An arginine on a loop, beside a patch of hydrophobic side chains, marks this site on a Bacteroidales protein containing a type I restriction enzyme HsdR N-terminal domain. Nothing here is measured in a laboratory: structures and outcomes alike are computed.

The target: MADGRAEIFDPLRKKRVALTPEEHVRQYFIQWLHKERGYPLALMMSEYAITYNTRSFRCDIVCFDRNLKPLVAVECKAPGVKIDNTVIEQVTRYNMALNVRYVVITNGVTTYALALDDEKQKYLYIDDIPEFSKALR

The starting minibinder, 65 residues long: MEQERFELIKRFVERMRERGQTERAEALLDAFIDDASAEEFLRLFREYGDPSPEELEEAMRILSE

A model of the two together, with the target as the first chain:
């Protein structure tokens, strides 16, 4: 960068955005989901606003299934931000109300992945988010 | 903008599925996932989506952005 400020192209918003530490984590995870796990970019949204029961909240990254329902929700933090159980419980509570099947919380250094159980009563830790084709099952 | 495109596709895919046009709905969705041109989208949309004139005008506006 000529003046020391950095930007990065965000393929979901289709514009250049400031490359903050959190944005770097977000953009890395978008690329990982797409290139390593097969999630289509057309079915991803960044900073997506969801309204549920008159409440509105925003997800950093949402991946949708082929029924156009939220399938994966990702919360991105800057690398220096600690992810503790309070953060995890808050993120999972919001996404449970929306029946989001997979939740990820990451700061680029530590990543937690969780899956909603079959009875939709709790999230269970998993090793990795499945490939898109397998997540649809 | 990009959320508008998503909501447009969602609305019509869901409507086509409710009408029993499942194979055509999947084709429209596949075109969206494969980043089809605006012209191809509008052709599929007009042919399969049964849009009103107002819906077609809205689609043309959204897809040309």
């Amino acid at each position: 960068m000529a003046d020391g400020r950095a930007e990065i192209f965000d393929p979901l918003r289709k514009k250049r955005v400031a490359l903050t530490p959190e944005e770097h984590v977000r953009q890395y995870f978008i690329q990982w989901l797409h290139k390593e796990r097969g999630y289509p970019l057309a079915l991803m949204m960044s900073e997506y606003a969801i309204t549920y029961n008159t409440r509105s909240f925003r997800c950093d990254i949402v991946c949708f299934d082929r029924n156009l329902k939220p399938l994966v929700a990702v919360e991105c933090k800057a690398p220096g931000v600690k992810i503790d159980n309070t953060v995890i419980e808050q993120v999972t509570r919001y996404n449970m109300a929306l029946n989001v099947r997979y939740v990820v919380i990451t700061n680029g250094v530590t990543t937690y992945a969780l899956a909603l159980d079959d009875e939709k009563q709790k999230y269970l830790y998993i090793d990795d988010i499945p490939e898109f084709s397998k997540a649809l099952r | 903008m990009e959320q508008e495109r998503f909501e447009l596709i969602k609305r019509f895919v869901e409507r086509m599925r409710e009408r029993g046009q499942t194979e055509r709905a999947e084709a429209l969705l596949d075109a969206f996932i494969d980043d089809a041109s605006a012209e191809e989208f509008l052709r599929l949309f007009r042919e399969y989506g049964d849009p009103s004139p107002e819906e077609l005008e809205e689609a043309m506006r959204i897809l040309s952005e």

That arginine is the target's R66, which meets E26, L29 and D30 from binder helix 2 and R17 from helix 1. Nearby, the binder's F6 rests against target M45, F64 and L68. Each variant is built on the running best, initially this design.

Would F6→M with F32→E change how the binder holds the target? Yes, predicted binding is far weaker. Binder F6 and F32 originally cover the hydrophobic patch and target A42, respectively. The variant has no reliable placement, so the cost of losing these rings is only an inference.

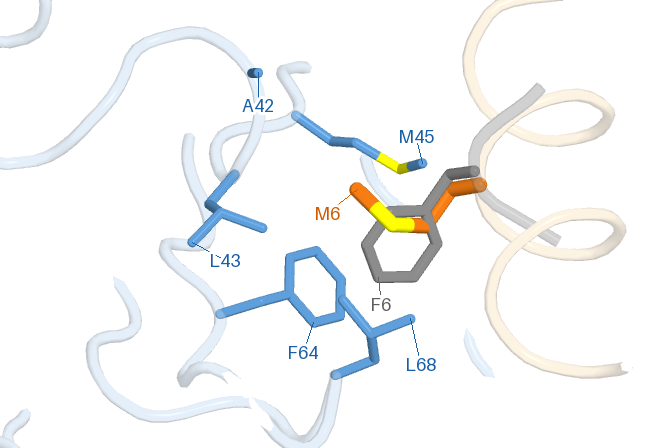
F6→M near target M45, F64 and L68, with the old side chain gray, the new one orange and target residues blue. Throughout, dashed lines are the polar contacts of just the one model drawn; a bond that most other predictions lack is treated as absent in the text.

If only improvements are worth keeping, do K10→Y, V13→L and D30→Y qualify? They don't; predicted binding drops sharply. No trustworthy complex emerges, but tyrosine cannot reproduce D30's salt bridge to target R66, and the other substitutions may crowd target L68.

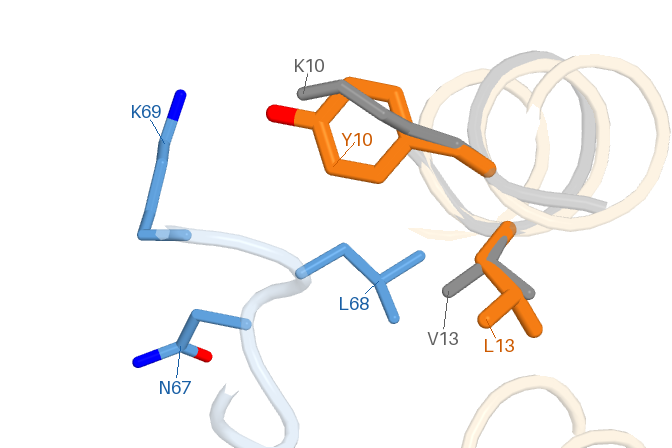
K10→Y and V13→L, overlaid on the earlier pose, near target N67, L68 and K69.

How would binding shift with F6→L and R17→Y? It would likely weaken. Leucine keeps target M45 and F64 but loses L68, while tyrosine gives up the hydrogen bond to target R66's backbone. New contacts, from binder I9 to target L68 and binder E14 to target K69, apparently fail to compensate.

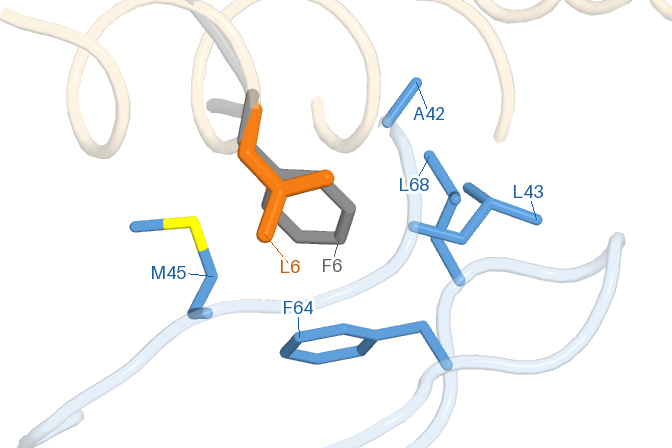
F6→L beside target M45, F64 and L68.

True or false: R17→K with E26→H changes binding very little. False; modelled binding deteriorates. Lysine preserves the backbone hydrogen bond to target R66 and also bonds to N67. Histidine, however, only grazes R66, making the loss of E26's salt bridge the likelier cause.

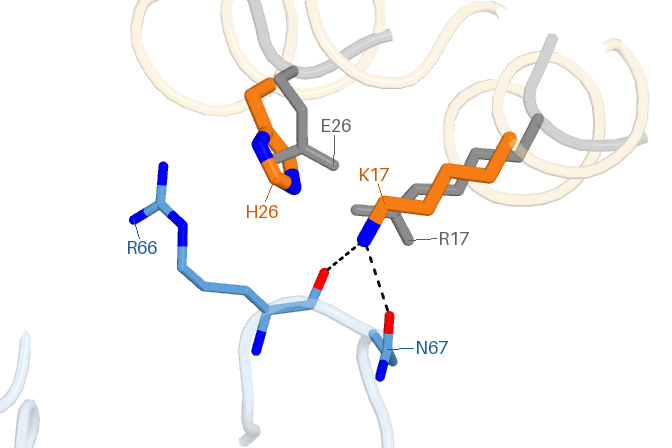
R17→K and E26→H beside target R66 and N67.

Do E2→Q and F32→L make the binder stick better? No, predicted binding stays roughly level, and neither is kept. Position 2 shifts from target K14 to R13, leucine scarcely reaches target A42, and binder I33 leaves target P40. A new salt bridge from binder D35 to target K14 may offset the lost packing.

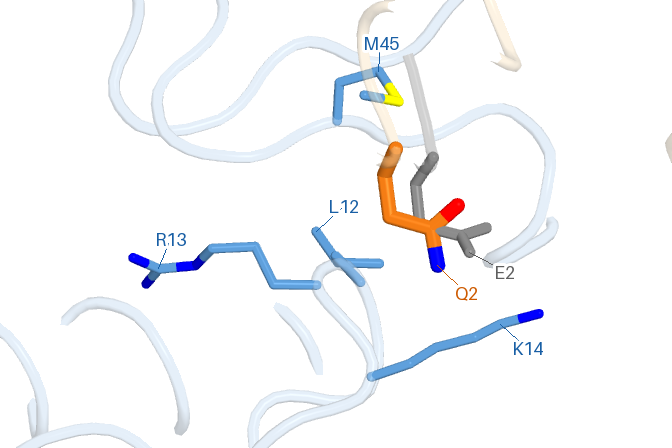
E2→Q near target L12, R13 and K14.

Is K10→R with E26→F tolerated? No, much of the predicted affinity is lost. The variant cannot be placed with confidence. Arginine preserves the charge beside target L68, so suspicion falls more on removing the acid that pairs with target R66.

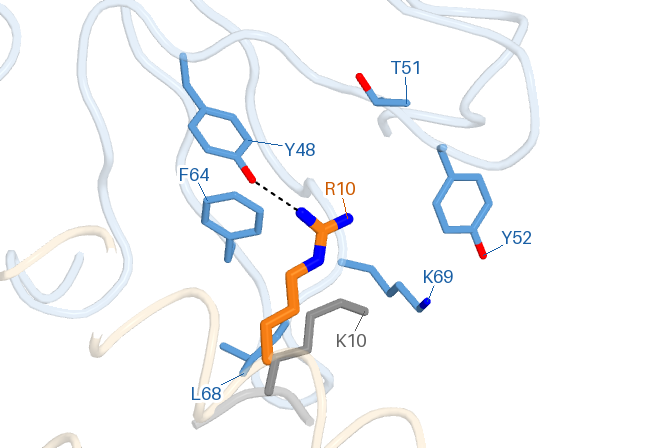
K10→R near target F64, L68 and K69.

Would Q3→E with G49→A bind any differently? Yes, more strongly in the prediction, and this becomes the running best. Glutamate still lies against target Y48 and now reaches M45, which binder F6 relinquishes. Binder position 49 makes no lasting target contact, though alanine could stabilize helix 3. Either substitution might be responsible.

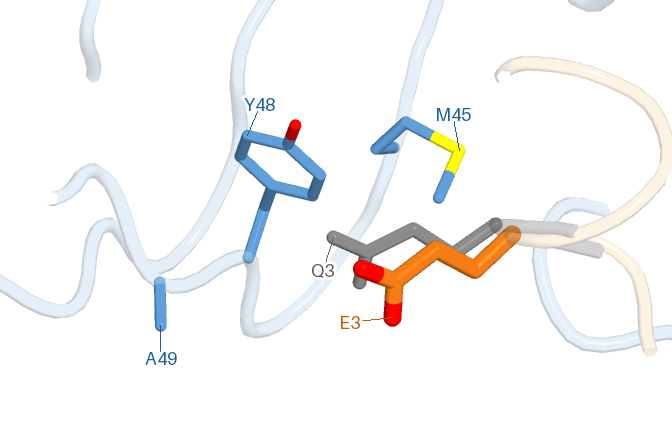
Q3→E beside target M45, Y48 and A49.

Do E3→A, E7→H and D30→P earn a place as an improvement? They don't; computed binding falls steeply. With no dependable structure, the reasons are conjecture: alanine offers target M45 and Y48 little surface, while proline removes a salt bridge to target R66 and may distort helix 2. Binder E7 only brushes target Y48 in the running best.

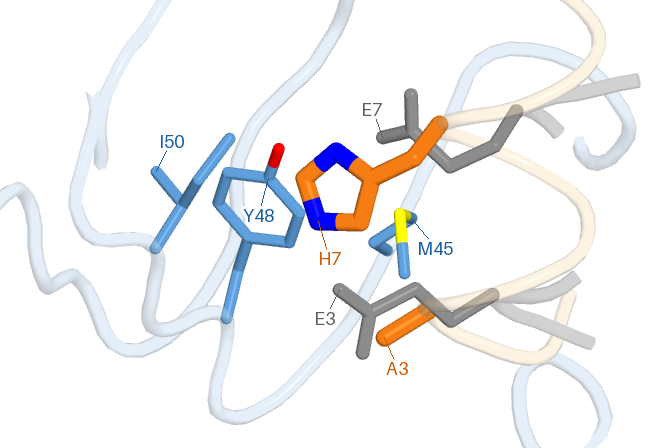
E3→A and E7→H near target M45, Y48 and I50.

What happens to binding with E26→D and L29→W? It would probably weaken greatly. Both original residues meet target R66, and the variant's placement is uncertain. Aspartate keeps the charge but may lack the reach, and tryptophan may crowd the arginine.

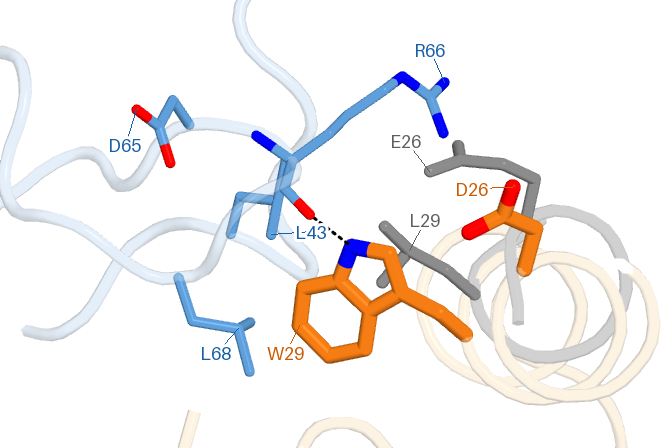
E26→D and L29→W near target L43, R66 and L68.

True or false: E3→F, K10→I and V13→W together make little difference. False; predicted binding is far worse. Positions 3 and 10 keep their partners, tryptophan settles against target N67 and L68, and further contacts appear elsewhere. Yet binder R17 loses its hydrogen bond to target R66's backbone, which may outweigh those gains.

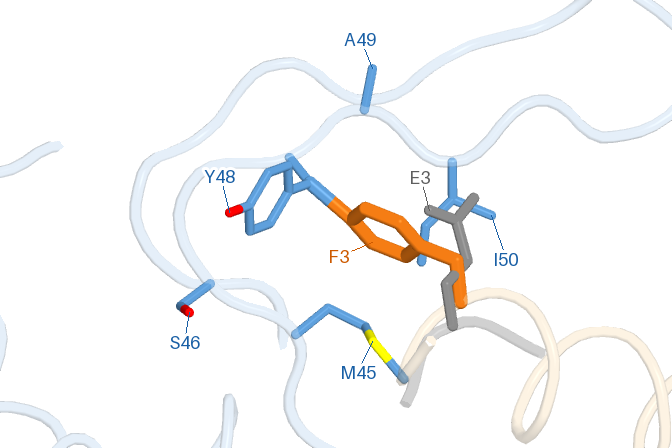
E3→F beside target M45 and Y48.

Does E3→M with F6→I tighten the binder's grip? No, modelled binding is about the same, so the running best stands. Methionine retains target M45 and Y48. Isoleucine keeps target F64 and trades L68 for L43 and M45, while binder I9 takes up L68. The patch seems able to accept a nonaromatic side chain in this setting.

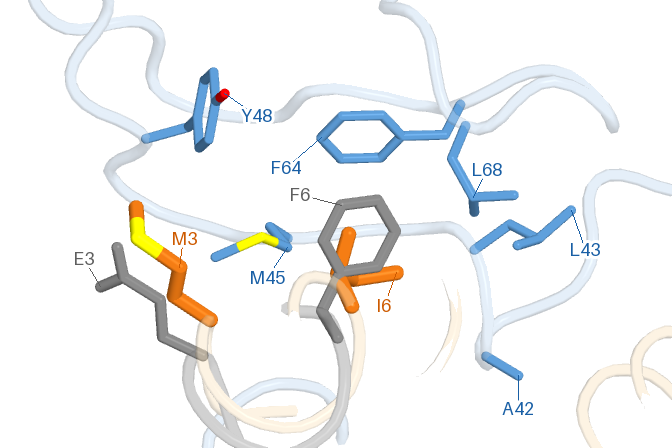
E3→M and F6→I among target L43, M45, Y48 and F64.

Can the binder take F6→I with R17→M at no cost? No, predicted affinity falls a long way, leaving no credible pose. Since I6 is tolerated alongside M3, the likelier culprit is M17, whose side chain cannot donate arginine's hydrogen bond to target R66's backbone.

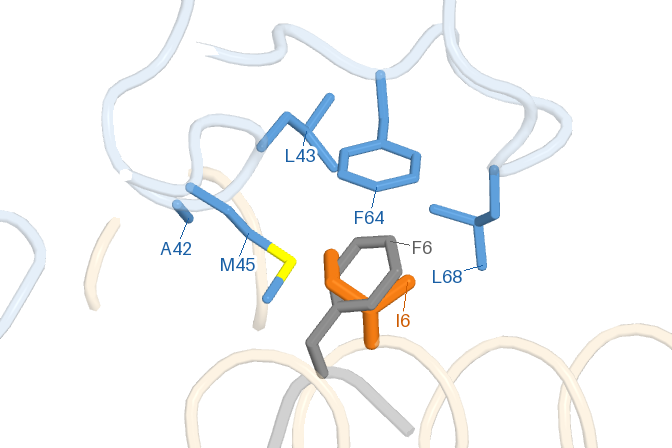
F6→I near target L43, M45, F64 and L68.

Would F6→D, E26→M and L29→V alter binding? Yes, it is expected to be much weaker. The complex is too uncertain to read, but the substitutions plausibly put a charge against the hydrophobic patch while depriving target R66 of an acid and some packing.

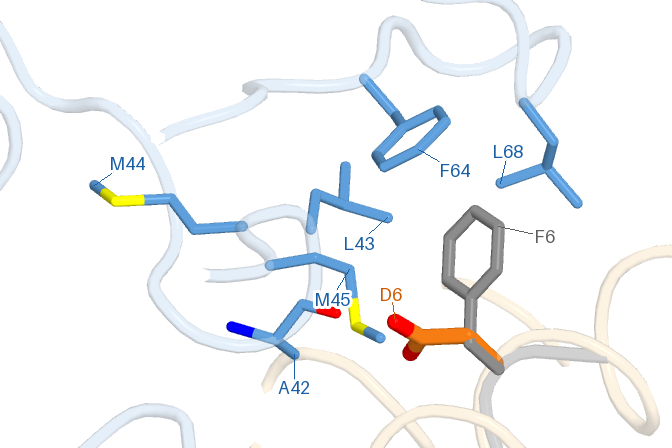
F6→D, overlaid on the earlier pose, near target M45, F64 and L68.

On a budget that covers only gains, do E2→D, E26→R and D30→N qualify? They don't; predicted binding plunges. Binder R26 makes no persistent contact, and N30 offers target R66 a hydrogen bond in place of a salt bridge. Binder D2 and M1 gain backbone hydrogen bonds to target L12 and L41, respectively, apparently a poor exchange for the charge pairing.

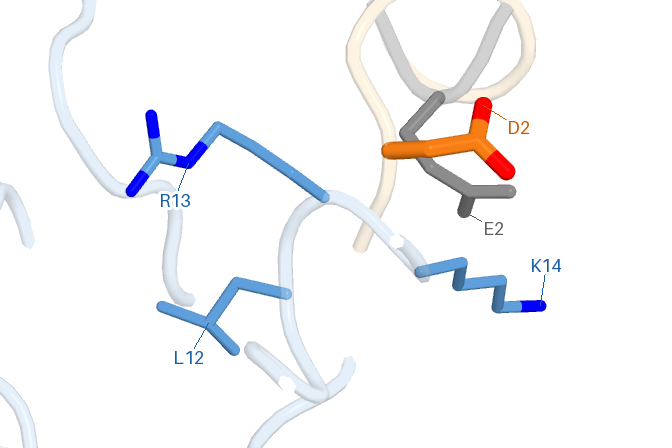
E2→D beside target L12, R13 and K14.

How would binding respond to L29→F, F32→Y and I33→L? It would likely weaken a great deal. Phenylalanine keeps target R66 and adds L43 and L68, tyrosine hydrogen-bonds to target A42's backbone, and leucine keeps target L43 but loses P40. These contacts do not explain so large a decline.

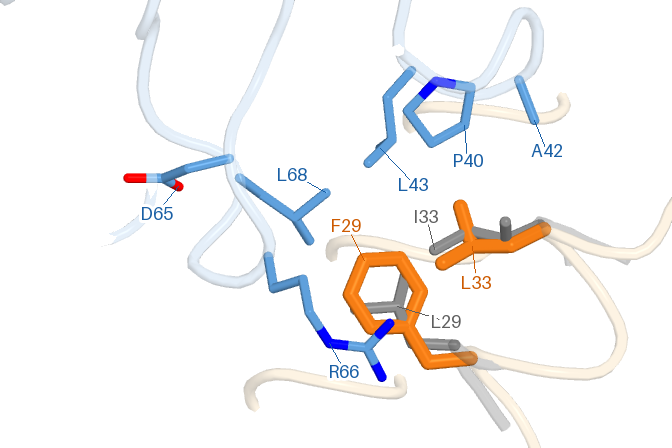
L29→F and I33→L near target P40, L43, R66 and L68.

True or false: E2→S, E3→R and F32→Y leave binding much as it is. False; predicted binding improves, and all three are kept. Serine exchanges packing against target R13 and K14 for a hydrogen bond to L12's backbone. Arginine retains target M45 and Y48, and binder F6 regains M45. Tyrosine stays against target A42 and bonds to its backbone. The new hydroxyls plausibly help, although no substitution is tested alone, and Y32 also appears in the preceding, much poorer variant.

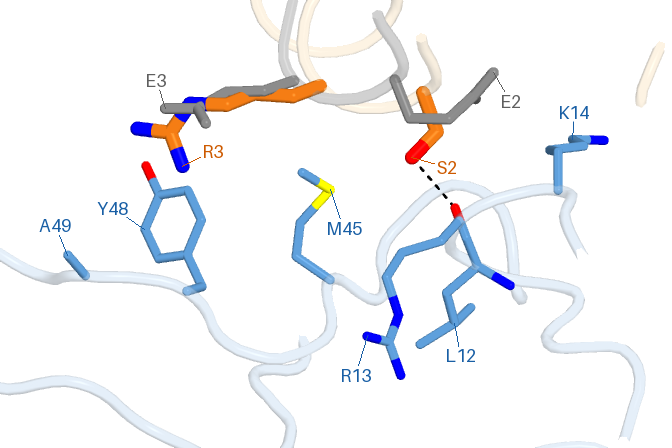
E2→S and E3→R near target L12, R13, M45 and Y48.

This last variant is the best overall, with a moderately confident predicted interface. It differs from the start by E2→S, Q3→R, F32→Y and G49→A.

Its sequence: MSRERFELIKRFVERMRERGQTERAEALLDAYIDDASAEEFLRLFREYADPSPEELEEAMRILSE

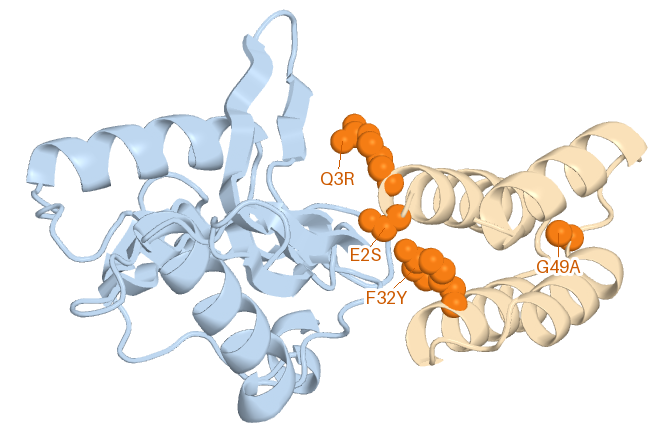
The final complex, with the target pale blue, the binder pale orange and side chains changed from the start as orange spheres.

The predictions favor a binder that surrounds target R66: glutamate at 26 and aspartate at 30 for its charge, leucine at 29 for packing, and a hydrogen-bond donor such as arginine at 17 for its backbone. Every variant that alters these positions fares worse, though always with several substitutions at once.

They also favor hydrophobic side chains at binder position 6, against target M45, F64 and L68, and at 33, against target P40 and L43. Position 3 accepts either charge on a chain long enough to lie along target M45 and Y48. Serine at 2 and tyrosine at 32 appear to suit the target backbone at L12 and A42. The predictions argue against placing charge on the hydrophobic patch, proline in helix 2, and extra bulk at binder positions 13 and 29, even when that bulk adds contacts.